The target is a putative gamma-glutamylcyclotransferase from Oceanospirillaceae.

Target sequence: MDRLFTYGTLMIPEVIDTVLGRPAGCASHAELPDYACFRVRNCQFPAILAASGHATHGRLYQDIAPTAFQRLDLYEGALYQRCRVCVRLDDGRSLDAWTYVLHGRYRAQLTRESWDYEYFVSRQLEGFLKRLRGSA

Starting minibinder: SEEERLERRKKLFKKMIKKLKKAGIDAEKYEKALESKDDPKKLAAAFVDAYFEAINNGLLTEEEAVEIYLFMQR

Predicted complex (target, then binder):
């Protein structure tokens, strides 16, 4: 059992629950220091890379099973790499967790634009879920 | 089924290759990767490379980009 920090599509309960094939459980707000989060070029999803002085806001899931991480690895694929990081909770605690960082091979694909989470949820999520569920 | 998903992923890869070639973009490395079974990591990387080359050249609709993205991750 381990922790997962999410900052993109996996922050959305319907997405992560579909990927896992079961409820992921409760999530906490968390911050990942020294990582920058930007939109991927011509795509509707974000990625993070190490960047001193930046911070990435997201959600922390606890008690994620080893089999769940196998599913998450397949979901994130070759675009991302699973990395060990230290996140900060709202109460000031720091916890180690897994997260998915943009694979260095694709560094040039990271823009300096913020990912439009509201636009994704309001305009794209329904179609995204339909295709995600249909691929199972 | 797993077989249906693998066949669909192969179809999407071929679709990207066809679009690249129609646009005059060299796709030989992607064709070689599609035919190879020597290294699953190299095949997965080639798929993502082809995706970015296609999308960055405006060759994919928004619907196609989402569909291929989801199979890139599988």
């Amino acid at each position: 059992m381990d922790r997962l920090f999410t900052y993109g599509t996996l922050m959305i309960p319907e997405v992560i629950d579909t990927v896992l094939g079961r409820p992921a459980g409760c999530a906490s707000h968390a911050e990942l220091p020294d990582y920058a989060c930007f939109r991927v070029r011509n795509c509707q999803f974000p990625a993070i890379l190490a960047a001193s002085g930046h911070a990435t806001h997201g959600r922390l899931y606890q008690d994620i099973a080893p089999t769940a991480f196998q599913r998450l690895d397949l979901y994130e694929g070759a675009l991302y790499q699973r990395c060990r990081v230290c996140v900060r909770l709202d109460d000031g605690r720091s916890l180690d967790a897994w997260t998915y960082v943009l694979h260095g091979r694709y560094r040039a694909q990271l823009t300096r634009e913020s990912w439009d989470y509201e636009y994704f949820v309001s305009r794209q999520l329904e179609g995204f879920l339909k295709r995600l569920r249909g691929s199972a | 089924s797993e077989e249906e998903r693998l066949e669909r992923r192969k179809k999407l890869f071929k679709k990207m290759i066809k679009k690249l070639k129609k646009a005059g973009i060299d796709a030989e490395k992607y064709e070689k990767a599609l035919e190879s079974k020597d290294d699953p990591k190299k095949l997965a990387a080639a798929f993502v490379d082809a995706y970015f080359e296609a999308i960055n050249n405006g060759l994919l609709t928004e619907e196609e980009a989402v569909e291929i993205y989801l199979f890139m991750q599988r």

Every structure and binding effect described here is a computed prediction, and none has been measured.

What does Val66Asp, in the binder's fourth helix, do to the starting design? Predicted binding is about the same, so the start remains the reference, the best design so far. Valine lies against the target's Phe128 and Arg131. Aspartate leaves Phe128, but forms a salt bridge with Arg131 and a hydrogen bond to the target's Gln44. Meanwhile the binder's Glu63 loses its own bridge to Arg131 and its Val48 slips off the target's Ala78, so gains and losses may simply cancel.

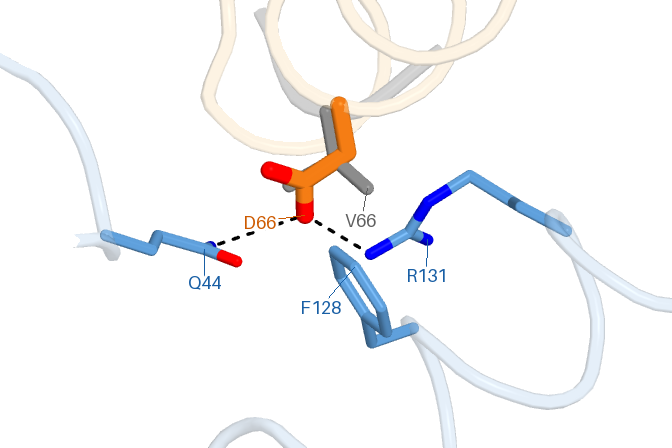
Val66Asp near the target's Gln44, Phe128 and Arg131, with the old side chain gray, the new one orange and target residues blue. Only one of the repeated predictions is pictured each time, with dashes for its possible hydrogen bonds; the text counts only contacts that most of the models share.

How does the third helix take Phe52His? The design is far less likely to bind, by the model. Phenylalanine nestles among the target's Val40, Leu79, Tyr106 and Gln109, whereas the histidine variant cannot be placed with confidence. A smaller, more polar ring is probably a poor match for this largely hydrophobic patch.

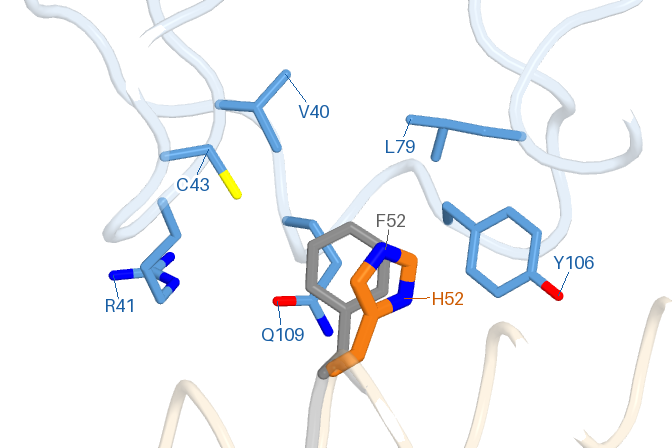
Phe52His laid onto the earlier pose, among the target's Val40, Leu79, Tyr106 and Gln109.

What about Glu67Tyr, in the fourth helix? Predicted binding is weaker. Glutamate makes a salt bridge with the target's Arg131, while tyrosine can only rest against that arginine. Losing the charge pair is the likely cost, though the binder's Tyr51 also parts from the target's Cys43.

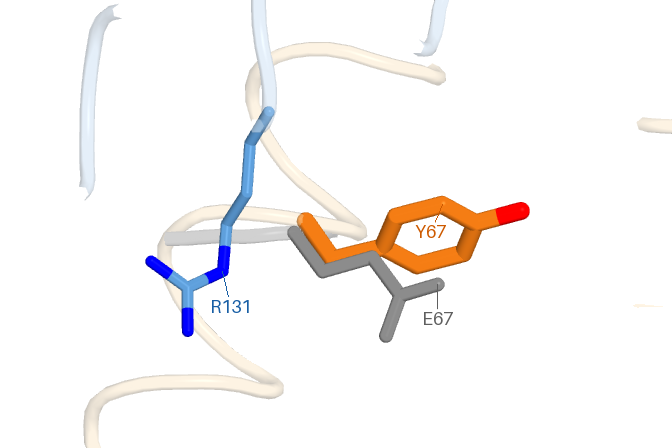
Glu67Tyr beside the target's Arg131.

Where does Ile55Tyr, in the third helix, take the design? It comes out much less likely to bind, by the model. Isoleucine sits against Asn42 in a target loop, and with tyrosine no reliable arrangement of the complex emerges. The long, rigid ring may need more room than that loop allows.

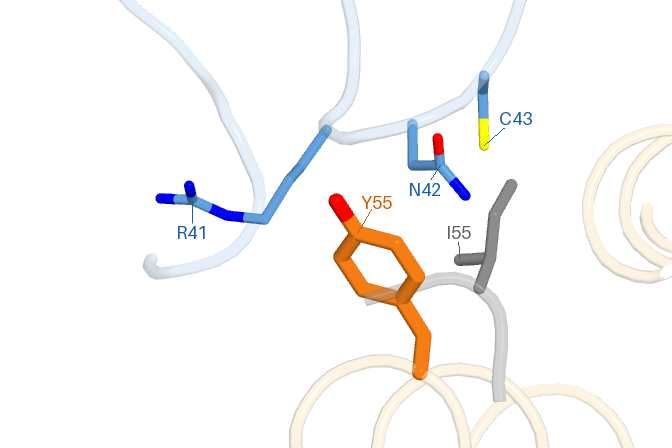
Ile55Tyr next to the target's Arg41, Asn42 and Cys43.

And Val48His, in the same helix? This step leaves predicted binding far weaker. Valine offers a compact nonpolar surface to the target's Ala78 and Tyr106. Histidine is both larger and more polar, and either property could be the trouble, but the modelled complex is too uncertain to tell.

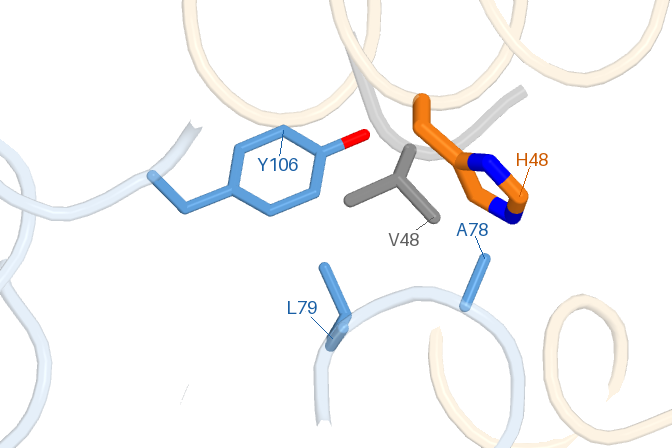
Val48His near the target's Ala78, Leu79 and Tyr106.

What follows from Glu62Ile, in the fourth helix? Predicted binding becomes much weaker, and the variant has no dependable placement on the target. Yet the original glutamate only grazes the target's Gln44 and Gln124. Such faint contacts do not explain so large a loss.

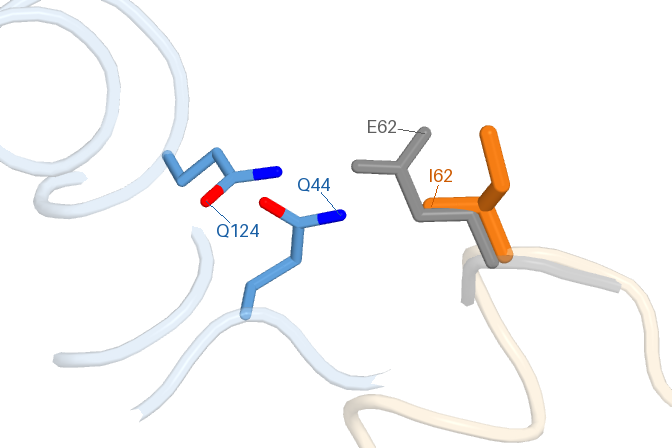
Glu62Ile laid onto the earlier pose, near the target's Gln44 and Gln124.

What happens with Leu70Phe, further along that helix? By the model, the design is more likely to bind, and it becomes the reference. Both side chains meet the target's Phe128, Arg131 and Leu132, but the broader aromatic ring plausibly covers this helical surface more fully.

The rest of the interface adjusts. The binder's Tyr51 trades contact with the target's Cys43 for a hydrogen bond to the backbone of Asn42. The binder's Val66 and Tyr69 leave Phe128, and Tyr69 now hydrogen-bonds to the target's Gln44. These shifts may share in the gain.

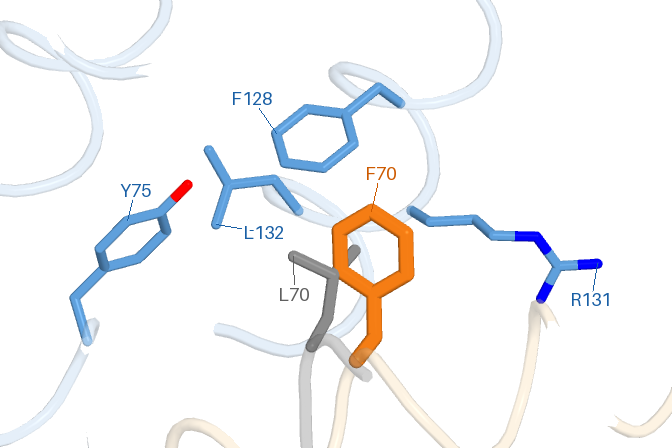
Leu70Phe among the target's Tyr75, Phe128, Arg131 and Leu132.

How does Ser1Thr/Ala45Leu/Phe52Trp compare with this reference? Its predicted binding is weaker. The binder's first residue hardly reaches the target in either form. In the third helix, Leu45 adds contact with the target's Ala78 and Tyr106, and Trp52 keeps phenylalanine's partners while hydrogen-bonding to the backbone of the target's Arg41. However, the binder's Asn56 loses its hydrogen bonds to the target's Asn42 and Gln109. Extra bulk may displace it, though no single substitution can be blamed.

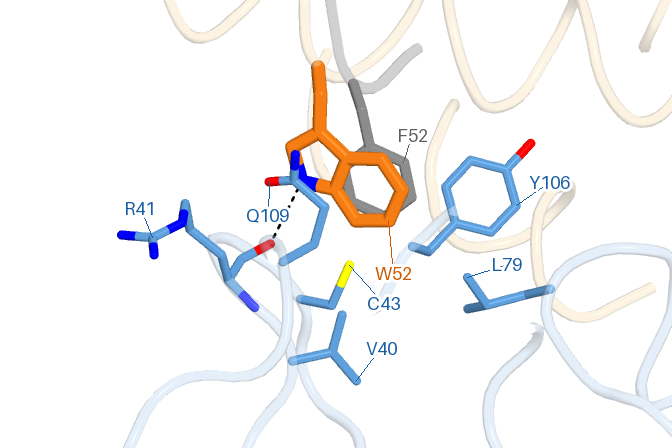
Phe52Trp with the target's Val40, Arg41, Leu79, Tyr106 and Gln109.

What does the model make of Lys22Glu/Lys37Glu/Val48Asn? The variant is far less likely to bind. Binder positions 22, in the first helix, and 37, in a loop, have no lasting target contact before or after. Asn48 still meets the target's Tyr106, but hydrogen bonds to the target from the binder's Ala45, Tyr51 and Tyr69 disappear, despite a new one from Glu62. A polar amide in valine's place is a reasonable suspect, although the charge reversals could also matter.

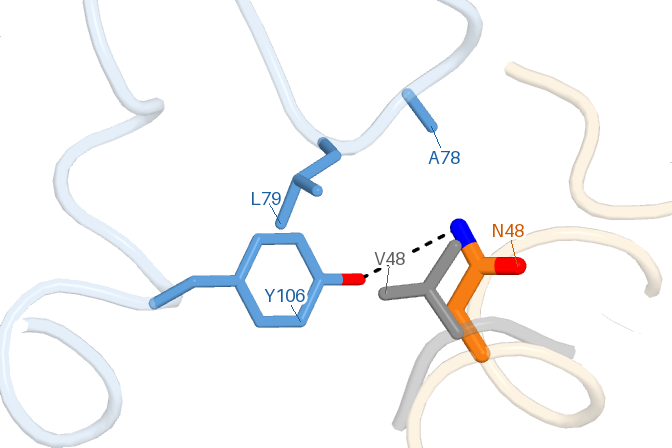
Val48Asn near the target's Ala78, Leu79 and Tyr106.

What if the substitution is Phe52Lys alone? Predicted binding is far weaker, and the model finds no convincing fit. Lysine takes the ring away from the target's Val40, Leu79 and Tyr106 and brings a charge that is costly to bury. Together with the histidine result, this suggests that the site wants a nonpolar occupant.

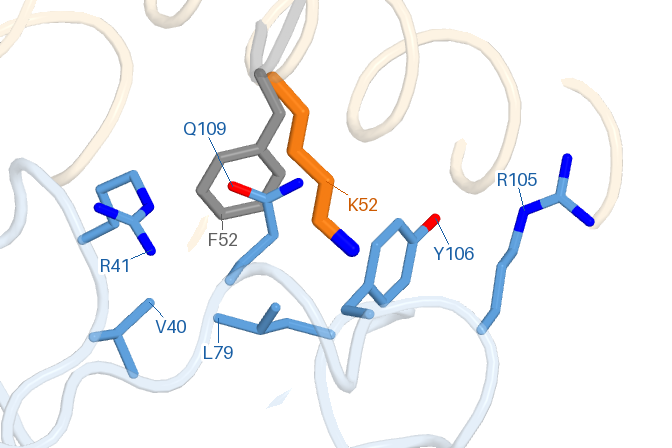
Phe52Lys laid onto the earlier pose, among the target's Val40, Leu79, Tyr106 and Gln109.

What is the effect of Glu2Gln, at the start of the first helix? The model rates the design less likely to bind. The substitution removes a negative charge, but neither residue stays in touch with the target, so the contacts offer no explanation.

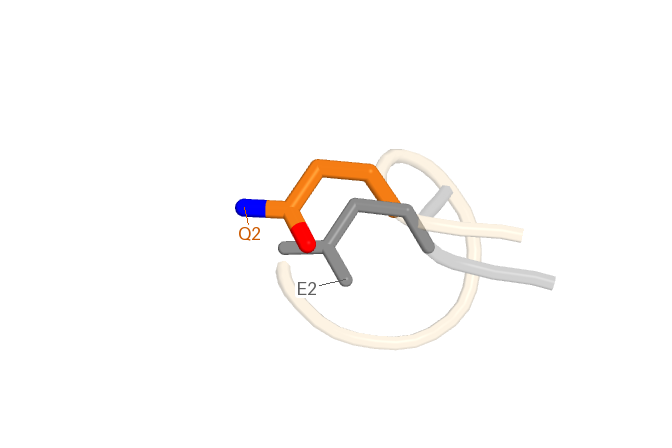
Glu2Gln, with no target residue close enough to be drawn.

How does Ala44Ser/Phe52Leu/Val66Gly fare, spread across the third and fourth helices? Weaker binding is predicted. Binder position 44 only brushes the target's Ala78 either way. Leu52 keeps the target's Tyr106 and Gln109 but no longer reaches Val40 or Leu79, and Gly66 nearly loses valine's contact with the target's Arg131. The binder's Tyr51 and Tyr69 also give up their hydrogen bonds. Smaller side chains probably leave gaps, and glycine may loosen its helix, but these effects cannot be separated.

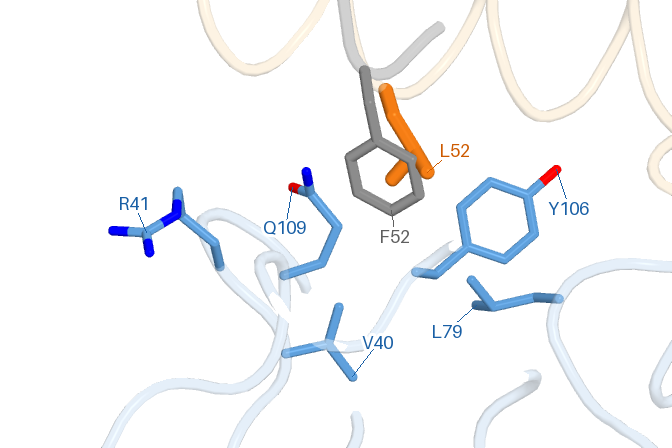
Phe52Leu with the target's Val40, Leu79, Tyr106 and Gln109.

And Phe52Leu/Gln73Asn/Arg74Tyr, which also alters the binder's tail? This combination is much less likely to bind, by the model. In the reference, the binder's Gln73 leans on the target's Tyr75, while its Arg74 touches the target's Leu74, pairs with its backbone and hydrogen-bonds to Ser135. The variant yields no trustworthy complex. It may suffer from disturbing the tail and the Phe52 site at once.

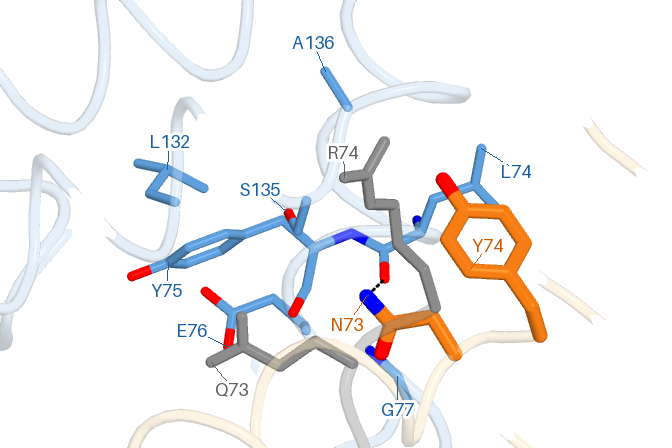
Gln73Asn and Arg74Tyr near the target's Leu74, Tyr75, Glu76 and Ser135.

What does Arg74Gln do by itself? It makes predicted binding weaker. Glutamine settles against the target's Ala78, abandoning arginine's links to the target's Leu74 and Ser135. The binder's Tyr51 and Tyr69 lose their hydrogen bonds too, though other contacts appear. Arginine's reach or charge seems to help hold the tail in position.

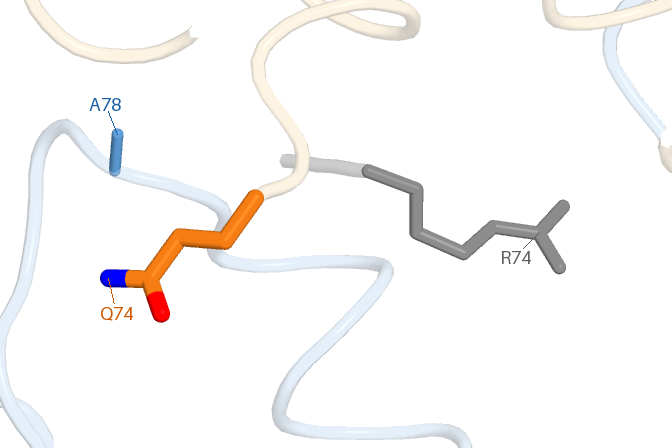
Arg74Gln near the target's Ala78, with the old binder laid onto the new pose.

What comes of Lys14Arg/Tyr69Ser/Gln73Arg? Predicted binding is stronger, and all three substitutions pass into the new reference. Binder position 14, in the first helix, stays clear of the target. Ser69, in the fourth, keeps contact with the target's Cys43 and Phe45 but gives up tyrosine's hydrogen bond to Gln44. Where glutamine met only the target's Tyr75, Arg73 also reaches Phe45 and Tyr80 and forms a salt bridge with Glu76.

Arginine suits such a spot, since it can lie along aromatic rings while pairing with an acid, and the small serine may make room for it. That is an inference, because none of these substitutions is tested alone.

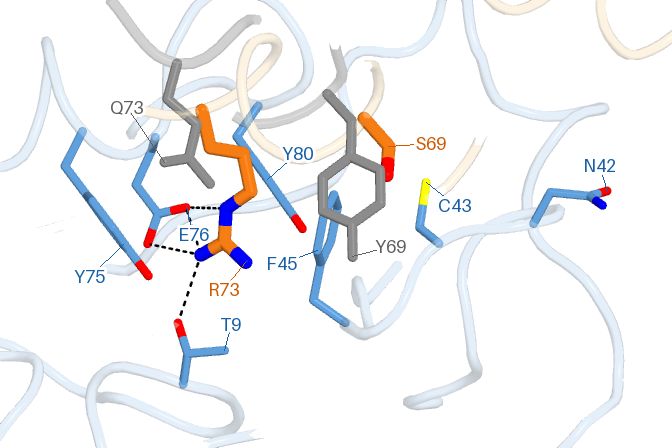
Gln73Arg and Tyr69Ser with the target's Cys43, Phe45, Tyr75, Glu76 and Tyr80.

Where does Arg8Lys/Val48Asn/Met72Ile stand against that reference? It is less likely to bind, by the model. Binder position 8 makes no steady contact, and Asn48 touches the target's Tyr106 as valine does. In the fourth helix, methionine skims several target residues, while Ile72 rests on the target's Leu79. The binder's Tyr51 and Ser69 lose the target's Cys43 and Phe45, respectively. Asparagine at 48 again accompanies a setback, though again in company with other changes.

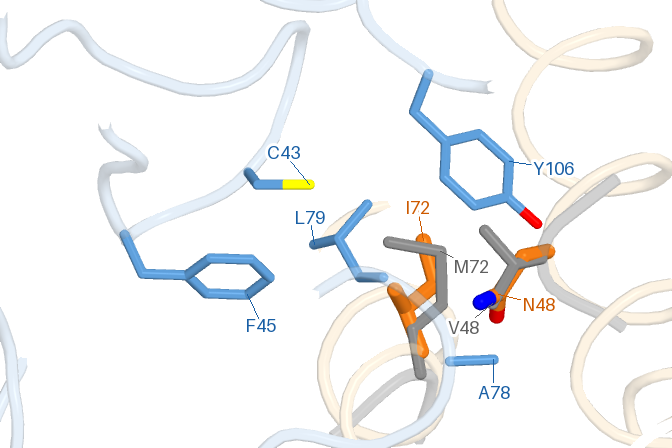
Met72Ile and Val48Asn near the target's Cys43, Phe45, Leu79 and Tyr106.

What about Arg5Lys, in the first helix? Predicted binding is essentially unchanged, and the reference keeps its arginine. Both residues touch the target's Ser135, and lysine adds a hydrogen bond to its backbone. Either long, positive side chain appears to serve here.

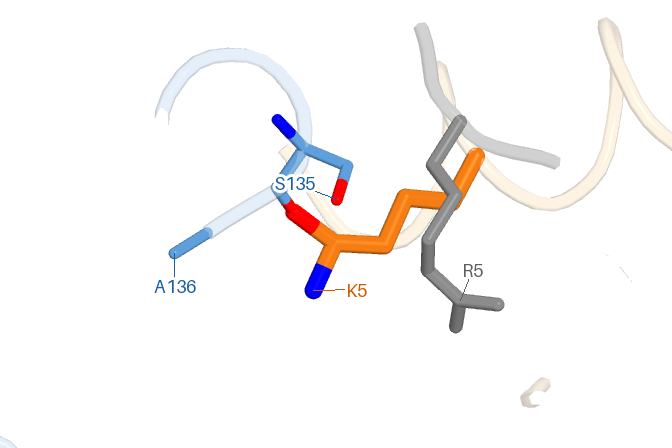
Arg5Lys beside the target's Ser135 and Ala136.

How does the design respond to Ala45Ile/Ala65Ile/Val66Glu, in the third and fourth helices? The prediction is for weaker binding. Where the alanines scarcely touch the target, Ile45 meets its Arg105 and makes a backbone hydrogen bond to Tyr106, and Ile65 meets its Asn42. Glu66 turns valine's contact with the target's Gln44 into a hydrogen bond. But the binder's Tyr51 again leaves the target's Cys43, and its Ser69 leaves Phe45. The larger side chains may collectively push the binder off that loop.

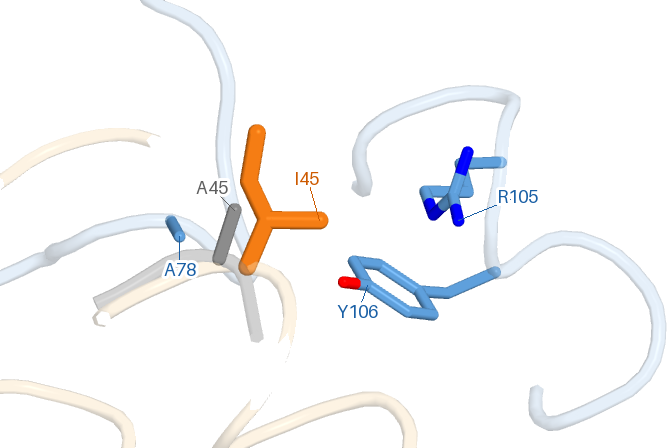
Ala45Ile near the target's Ala78, Arg105 and Tyr106.

The best design overall carries Leu70Phe and Lys14Arg/Tyr69Ser/Gln73Arg. Its interface is modelled with confidence, and its predicted binding is far stronger than that of the start.

Final sequence: SEEERLERRKKLFRKMIKKLKKAGIDAEKYEKALESKDDPKKLAAAFVDAYFEAINNGLLTEEEAVEISFFMRR

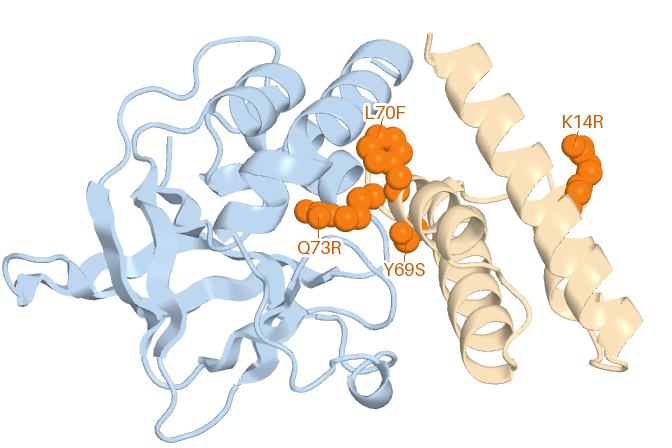
The whole final complex, with the target pale blue, the binder pale orange and the side chains that differ from the start as orange spheres.

So what does this target want from a binder? The predictions favor phenylalanine at binder position 52, against the target's Val40, Leu79, Tyr106 and Gln109, and another at 70, against Phe128, Arg131 and Leu132. They favor modest nonpolar side chains near Phe52, with Val48 on the target's Tyr106 and Ile55 on its Arg41 and Asn42. The binder's Asp49 pairs with the target's Arg105 throughout the kept designs at start and finish, and its Tyr51 and Asn56 supply hydrogen bonds, though none of these is varied.

At the tail, the predictions favor Arg74, along with Arg73 in partnership with a small Ser69, facing the target's Glu76 and its aromatic neighbors. Binder position 5 accepts lysine, and 66 accepts aspartate in the starting design.

They weigh against histidine or lysine at 52, histidine and perhaps asparagine at 48, and tyrosine at 55. They also favor keeping the binder's glutamates at 2, 62 and 67, although only the last has a salt bridge to account for it. Above all, added contacts do not guarantee stronger predicted binding, especially when existing ones are lost in exchange.